# Antibody variants against a CHCH domain-containing protein

The binder covers a largely helical surface of a CHCH domain-containing protein from Euteleostomi, where hydrophobic side chains lie among polar and charged ones. All structures and binding outcomes here are computational estimates, and none has been measured.

Target sequence: MASPSPHDRSRKDDEDDPVEQMISRTGCAELHYAVQECMAEHQDWRACQNQVRSFKDCMINFQNARKEQLMLLMAL

Starting antibody Fv: VH: QVQLVQSGAEVKKPGASVKVSCKASGYTSSLTLINWMRQAPGQGLEWMGWIYTNLGVTTYADKFQGRVTFTLDTSISTAYMELSRLRSDDTAVYYCARGLIDTGLGFDYWGQGTLVTVSS VL: DVVMTQSPLSLPVTLGQPASISCRSSQSLLDSDGNNYLHWYLQKPGQSPQLLIYLASNRFSGVPDRFSGSGSGTDFTLKISRVEAEDVGVYYCMQDLQSPATFGQGTKLEIK

Predicted structure:
Amino acid sequence: MASPSPHDRSRKDDEDDPVEQMISRTGCAELHYAVQECMAEHQDWRACQNQVRSFKDCMINFQNARKEQLMLLMAL
Amino acid sequence: QVQLVQSGAEVKKPGASVKVSCKASGYTSSLTLINWMRQAPGQGLEWMGWIYTNLGVTTYADKFQGRVTFTLDTSISTAYMELSRLRSDDTAVYYCARGLIDTGLGFDYWGQGTLVTVSS
Amino acid sequence: DVVMTQSPLSLPVTLGQPASISCRSSQSLLDSDGNNYLHWYLQKPGQSPQLLIYLASNRFSGVPDRFSGSGSGTDFTLKISRVEAEDVGVYYCMQDLQSPATFGQGTKLEIK
């Protein structure tokens, strides 16, 4: 069974995916695409752990920065 | 809370196909695999493969290659497993289970199982 | 395929006593990342399997601390320090380092 091309960024399914839309608002979308490309190429999640780590670190940093912003606002 | 809810039991004749659904609720992630396992009556667990829910990339165990197909309907957070050309030794409880590709936890949440009975 | 061999296959235990289950793999489960990709599951009567221990030694969320896992490479052990009635069921080890993922035959724990 053939995998989708990892370079096809125009796929309609991405636009309808709530998780994909949420990720695009974090600034981590490029790192998410790297996970997708690795999974399509290798079909092996263990071979993709560098990409997964980079994406996860980006998402954690976004969440921490937002949490700090909210805590600063509450201190006012 | 994460829940995987599967479709109900099925009775099939040899040569038919079965399609089992697995609906995820309470959590969705771009890092999720849905794994499929089966357990014949009184026997152990057998892994059938997984589908990457973000992209639909699949891996099938060699034993099932050519007979099993995993699909997704992301609009309703549902994965499907279809097994074709059923034989009596395909009688089993079929399970879906979540695997996160970032944690290495194995299969952390399982569906309740779907009994598929293949009888002549 | 990686063969997973459990012993014993049947384990009658007196309430409050310790229990130990062995799992041996035909290939090393220790990856270059330093983790052993070996997990333990409990299937209680009439239920789906539930995760107990992941990566050989880590307790999953909500699992009581009387459960512990140890081992590396090809030899792994699940221990229950004091068996309770709710621990009855079939225990499986599973590896997902190599495709296909494979399970042990199961160990049926019963109260005698």

HC and LC mark the binder's heavy and light chains, and residues are numbered sequentially along each chain.

1. Does HC Leu55 to Asn loosen the binder's hold on the target? No, the predicted hold becomes firmer. The starting design cannot be placed reliably on the target, whereas the variant docks with the new amide hydrogen-bonded to the backbone of target Gln36. Leucine's side chain cannot make that bond, which may explain the gain. This variant becomes the current lead.

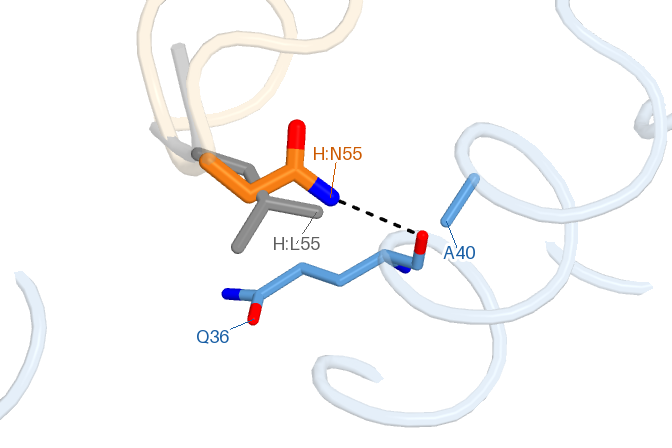
HC Leu55 to Asn near target Gln36 and Ala40, with the old side chain gray, the new one orange and target residues blue. Each close-up shows one of several predicted models, with close polar atoms joined by dashes; the text counts only contacts that most of the models share.

2. Would HC Asp102 to Glu give a better binder than the current lead? No, it is predicted to give a worse one. The aspartate rests against target Lys56 and forms a salt bridge with it. Glutamate keeps the charge, yet no convincing complex emerges, suggesting that its extra length fits poorly. The aspartate stays.

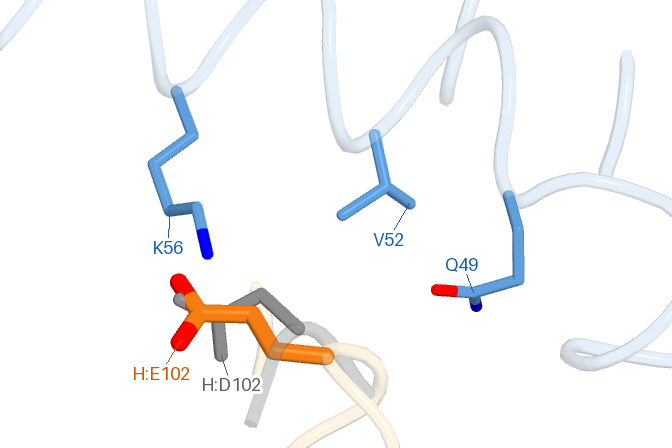
HC Asp102 to Glu near target Gln49, Val52 and Lys56.

3. Are HC Thr28 to Ser and LC Tyr37 to Glu together bad news for binding? Yes, very bad news in the prediction. The threonine has no stable contact, but the tyrosine lies against target Trp45 and Arg46, and the variant has no dependable placement. Trading that ring for a charge may be the cause, though the two effects are not separated. Neither mutation is kept.

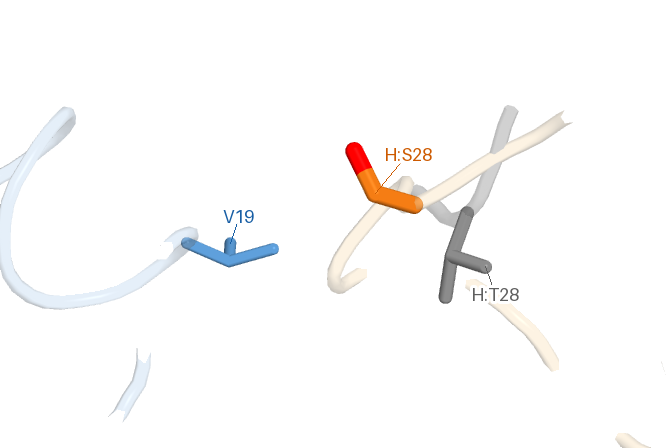
HC Thr28 to Ser near target Val19, with the variant laid onto the earlier design's pose.

4. After LC Asp31 to Thr, how well does the antibody bind? About as well as before, by prediction. Neither side chain touches the target consistently, which fits the unchanged result. Elsewhere, HC Asn55 gains packing against target Gln36, while HC Val57 loses it against target Gln43. The current lead stands.

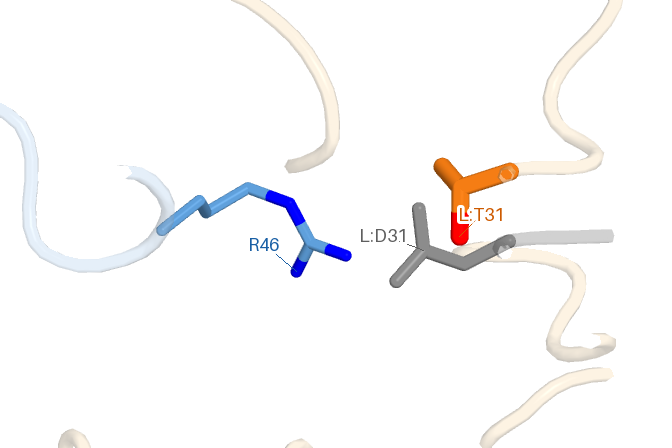
LC Asp31 to Thr near target Arg46.

5. Does HC Gly99 to His weaken the hold on the target? No, the modelled hold strengthens. Glycine makes no lasting contact, while histidine sets its ring against target Trp45, plausibly filling empty space. LC Asp96 also comes to meet that tryptophan, and HC Asp102 gains a backbone hydrogen bond with target Lys56. The mutation joins the current lead.

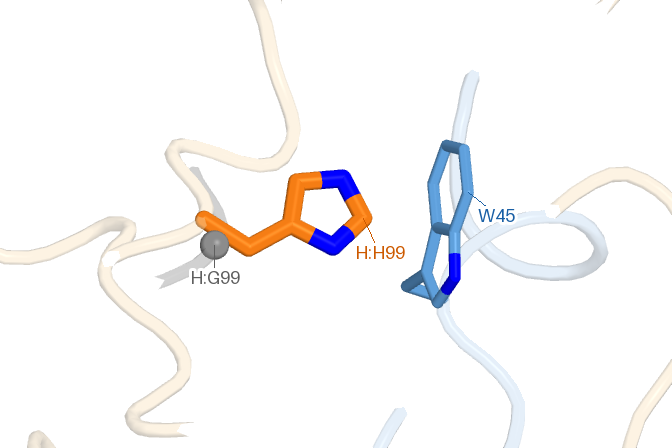
HC Gly99 to His near target Trp45.

6. Would LC Asp31 to Gly make a better binder? No, an equivalent one is expected. In the current lead this aspartate forms a salt bridge with target Arg46. Glycine gives that up, but LC Asp96 and LC Leu97 gain backbone hydrogen bonds to the same arginine, perhaps compensating. The mutation is not carried forward.

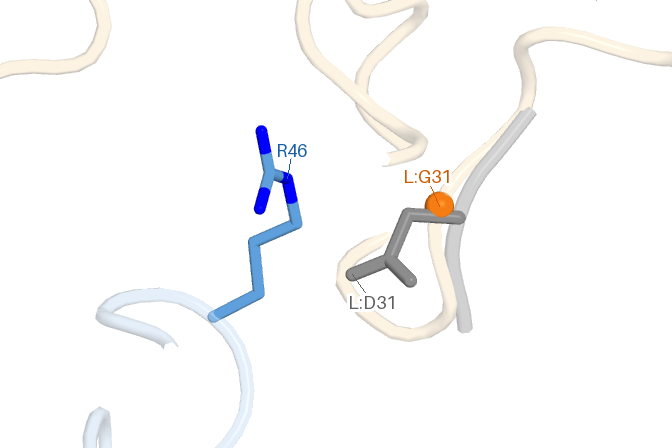
LC Asp31 to Gly near target Arg46.

7. Is LC Tyr37 to Trp bad news for binding? No, the predicted effect is neither good nor bad. Either ring lies against target Trp45. The tyrosine's packing and hydrogen bond with target Arg46 disappear, as does the LC Asp31 salt bridge, but backbone bonds from LC Asp96 and LC Leu97 again engage that arginine. The tyrosine stays.

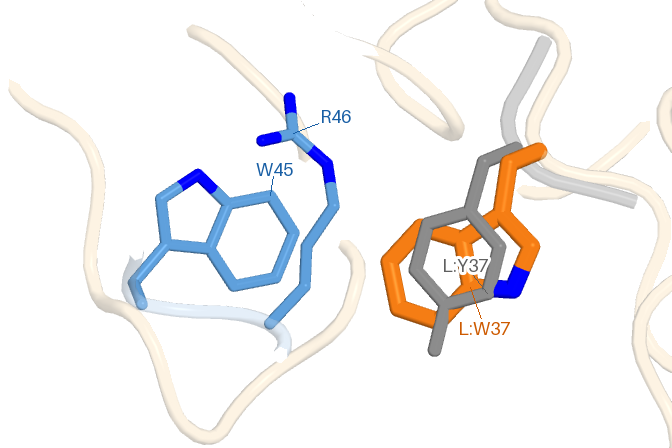
LC Tyr37 to Trp near target Trp45 and Arg46.

8. With HC Asn54 to Ser and HC Ile101 to Phe, how well does the antibody bind? Better than before, by prediction. Serine keeps the hydrogen bond to target His32 but loses the one to target Gln36. Phenylalanine retains isoleucine's packing against target Trp45 and Val52 and its backbone bond to target Gln49, and also reaches target Val35 and Met39. HC Leu31 and HC Tyr52 gain packing too. Fuller coverage of the hydrophobic patch is a plausible reason, though neither mutation can be credited alone. Both enter the current lead.

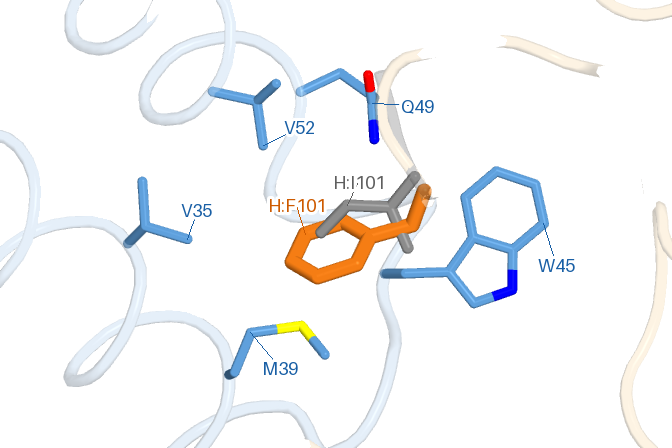
HC Ile101 to Phe among target Val35, Met39, Trp45, Gln49 and Val52.

9. Does HC Leu31 to Arg reduce the binder's hold? Yes, the computed hold is greatly reduced. Leucine nestles against target Val52, Phe55 and Lys56, while arginine finds no stable partner, and HC Ser30 and HC Ser54 lose their hydrogen bonds to target His32. A positive charge probably suits neither the greasy surface nor the nearby lysine. The leucine stays.

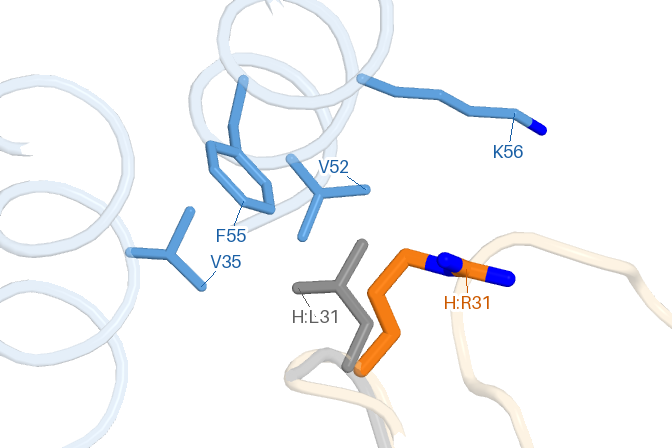
HC Leu31 to Arg near target Val35, Val52, Phe55 and Lys56.

10. Would HC Ser29 to Asp with HC Phe101 to Arg give a better binder? No, a far worse one is predicted. The serine only grazes target Val19, whereas the phenylalanine sits on the hydrophobic patch. The variant cannot be docked with confidence, probably because burying arginine's charge is costly, although the aspartate may contribute. Both mutations are dropped.

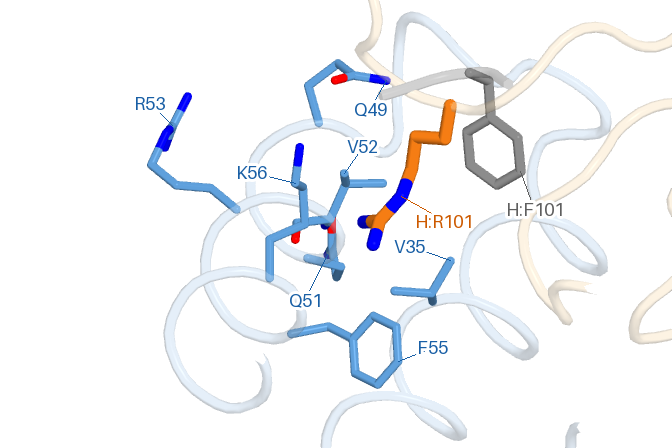
HC Phe101 to Arg, laid onto the earlier design's pose, near target residues including Val35, Gln49, Val52 and Phe55.

11. Is LC Tyr37 to Gly bad news for the interaction? No, predicted binding is about the same. The ring's contact with target Trp45 vanishes, but HC Trp50 gains one there. The ring thus appears dispensable, so its loss alone is unlikely to explain trial 3. The current lead is unchanged.

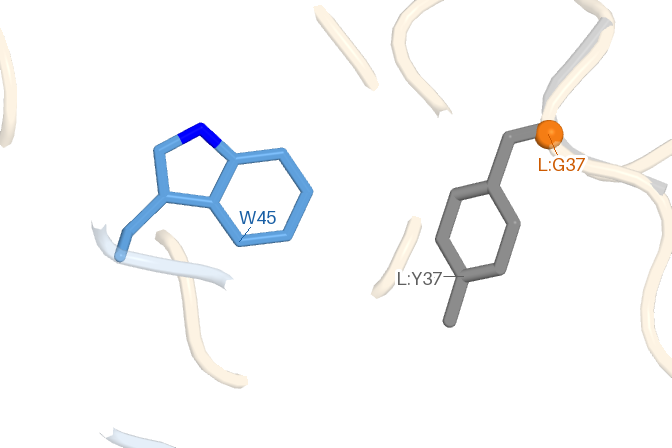
LC Tyr37 to Gly near target Trp45.

12. After HC Asp102 to Tyr, how well does the antibody bind? Far less well, according to the prediction. Tyrosine cannot replace the salt bridge to target Lys56, and no reliable binding arrangement is found. Lost charge and added bulk may both matter. The mutation is discarded.

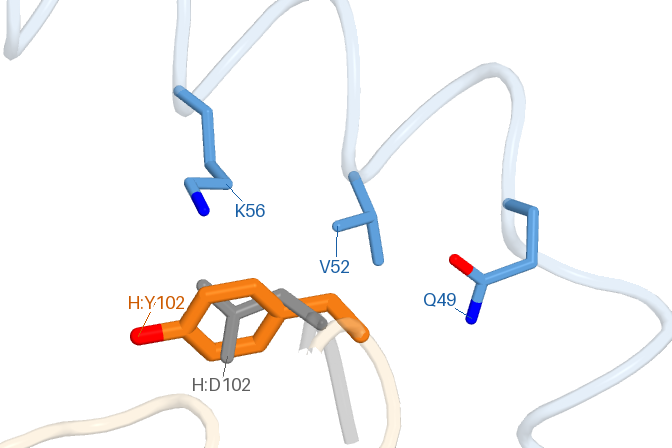
HC Asp102 to Tyr, laid onto the earlier design's pose, near target Gln49, Val52 and Lys56.

13. Does HC Phe101 to Ser loosen the hold on the target? Yes, the predicted hold is much weaker, and the binder's placement becomes uncertain. Small, polar serine presumably cannot cover target Val35, Met39, Trp45 and Val52 as the ring does. This single mutation shows that the position matters in its own right. The phenylalanine stays.

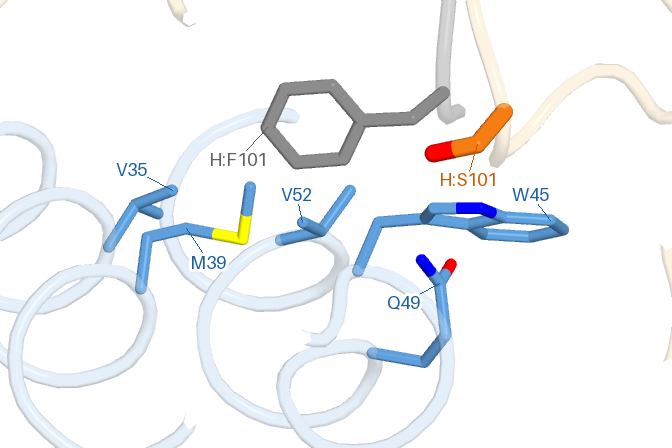
HC Phe101 to Ser, laid onto the earlier design's pose, among target Val35, Met39, Trp45, Gln49 and Val52.

14. Would HC Thr58 to Asp improve on the current lead? No, the modelled binder is equivalent. Both residues bond to target Gln43 through their backbone, which likely makes the side chain unimportant. The threonine is retained.

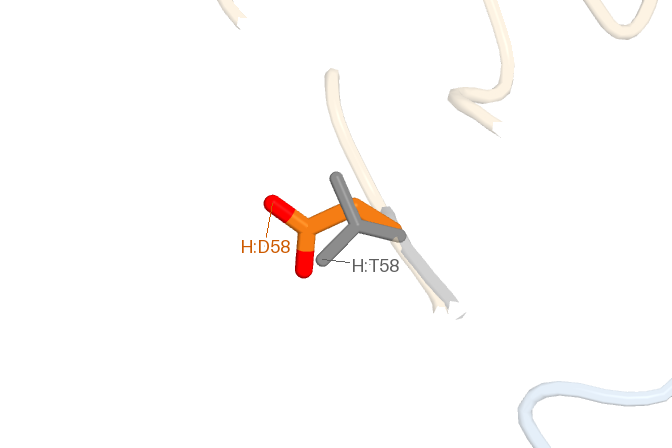
HC Thr58 to Asp, with no target residue close enough to be drawn.

15. Is LC Leu97 to Val bad news for binding? No, it is predicted to be neutral. The backbone hydrogen bond to target Arg46 survives, as expected of a contact that does not use the binder's side chain. The current lead stands.

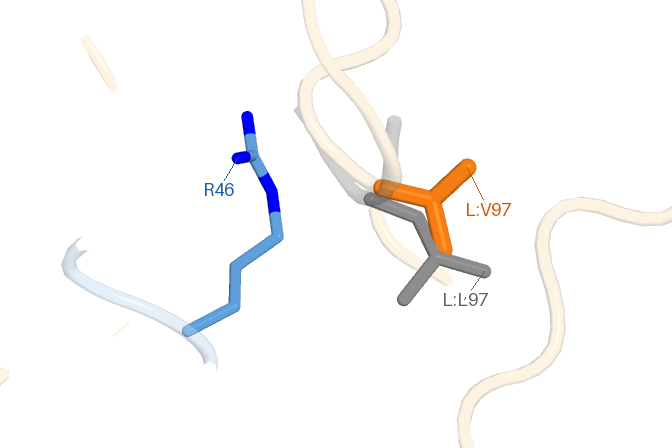
LC Leu97 to Val near target Arg46.

16. After HC Ser30 to Tyr and HC Asp102 to Asn, how well does the antibody bind? Less well than before, by prediction. Tyrosine gives up serine's hydrogen bond to target His32 but spreads across target Val19, Met22, Ile23, His32, Phe55 and Met59. Neutral asparagine loses the salt bridge and only brushes target Val52 and Lys56. The lost polar interactions may outweigh the added packing, though neither mutation is tested alone. Neither is kept.

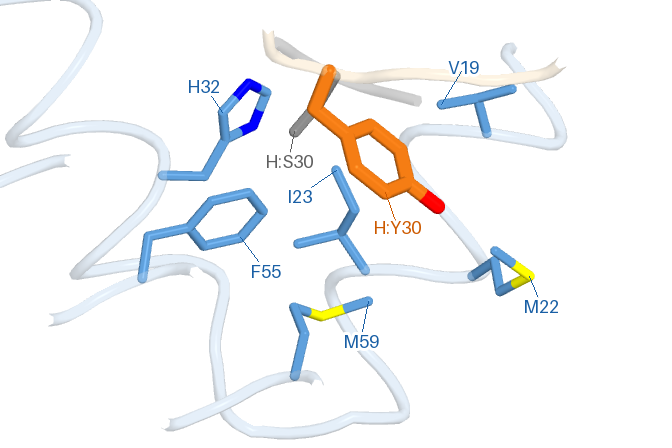
HC Ser30 to Tyr among target Val19, Met22, Ile23, His32, Phe55 and Met59.

The best design overall is the one from trial 8, predicted to bind far better than the start, with a confidently modelled interface. It carries HC Asn54 to Ser, HC Leu55 to Asn, HC Gly99 to His and HC Ile101 to Phe.

Its sequence: VH: QVQLVQSGAEVKKPGASVKVSCKASGYTSSLTLINWMRQAPGQGLEWMGWIYTSNGVTTYADKFQGRVTFTLDTSISTAYMELSRLRSDDTAVYYCARHLFDTGLGFDYWGQGTLVTVSS VL: DVVMTQSPLSLPVTLGQPASISCRSSQSLLDSDGNNYLHWYLQKPGQSPQLLIYLASNRFSGVPDRFSGSGSGTDFTLKISRVEAEDVGVYYCMQDLQSPATFGQGTKLEIK

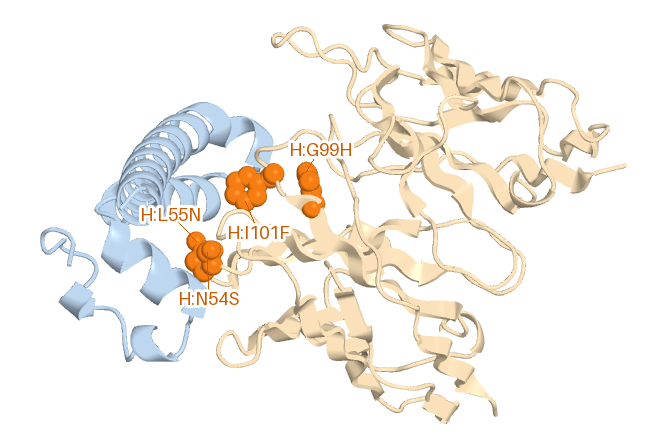
The whole final complex, with the target pale blue, the binder pale orange and side chains that differ from the start as orange spheres.

Against this target, the predictions favor a hydrophobic center ringed by polar contacts. At the center, they favor a large nonpolar side chain such as HC Phe101 over target Val35, Met39, Trp45 and Val52, with HC Leu31 against target Val52 and Phe55 and the ring of HC His99 against target Trp45. Around it, they favor the short, acidic HC Asp102 at target Lys56 and the HC Asn55 amide at the backbone of target Gln36, while HC Ser30 and HC Ser54 hydrogen-bond to target His32.

LC positions 31, 37 and 97 and HC position 58 tolerate the single mutations tried, without predicted gain. The predictions argue against arginine at HC 31, a small polar or probably a charged residue at HC 101, and a longer or bulkier replacement for HC Asp102.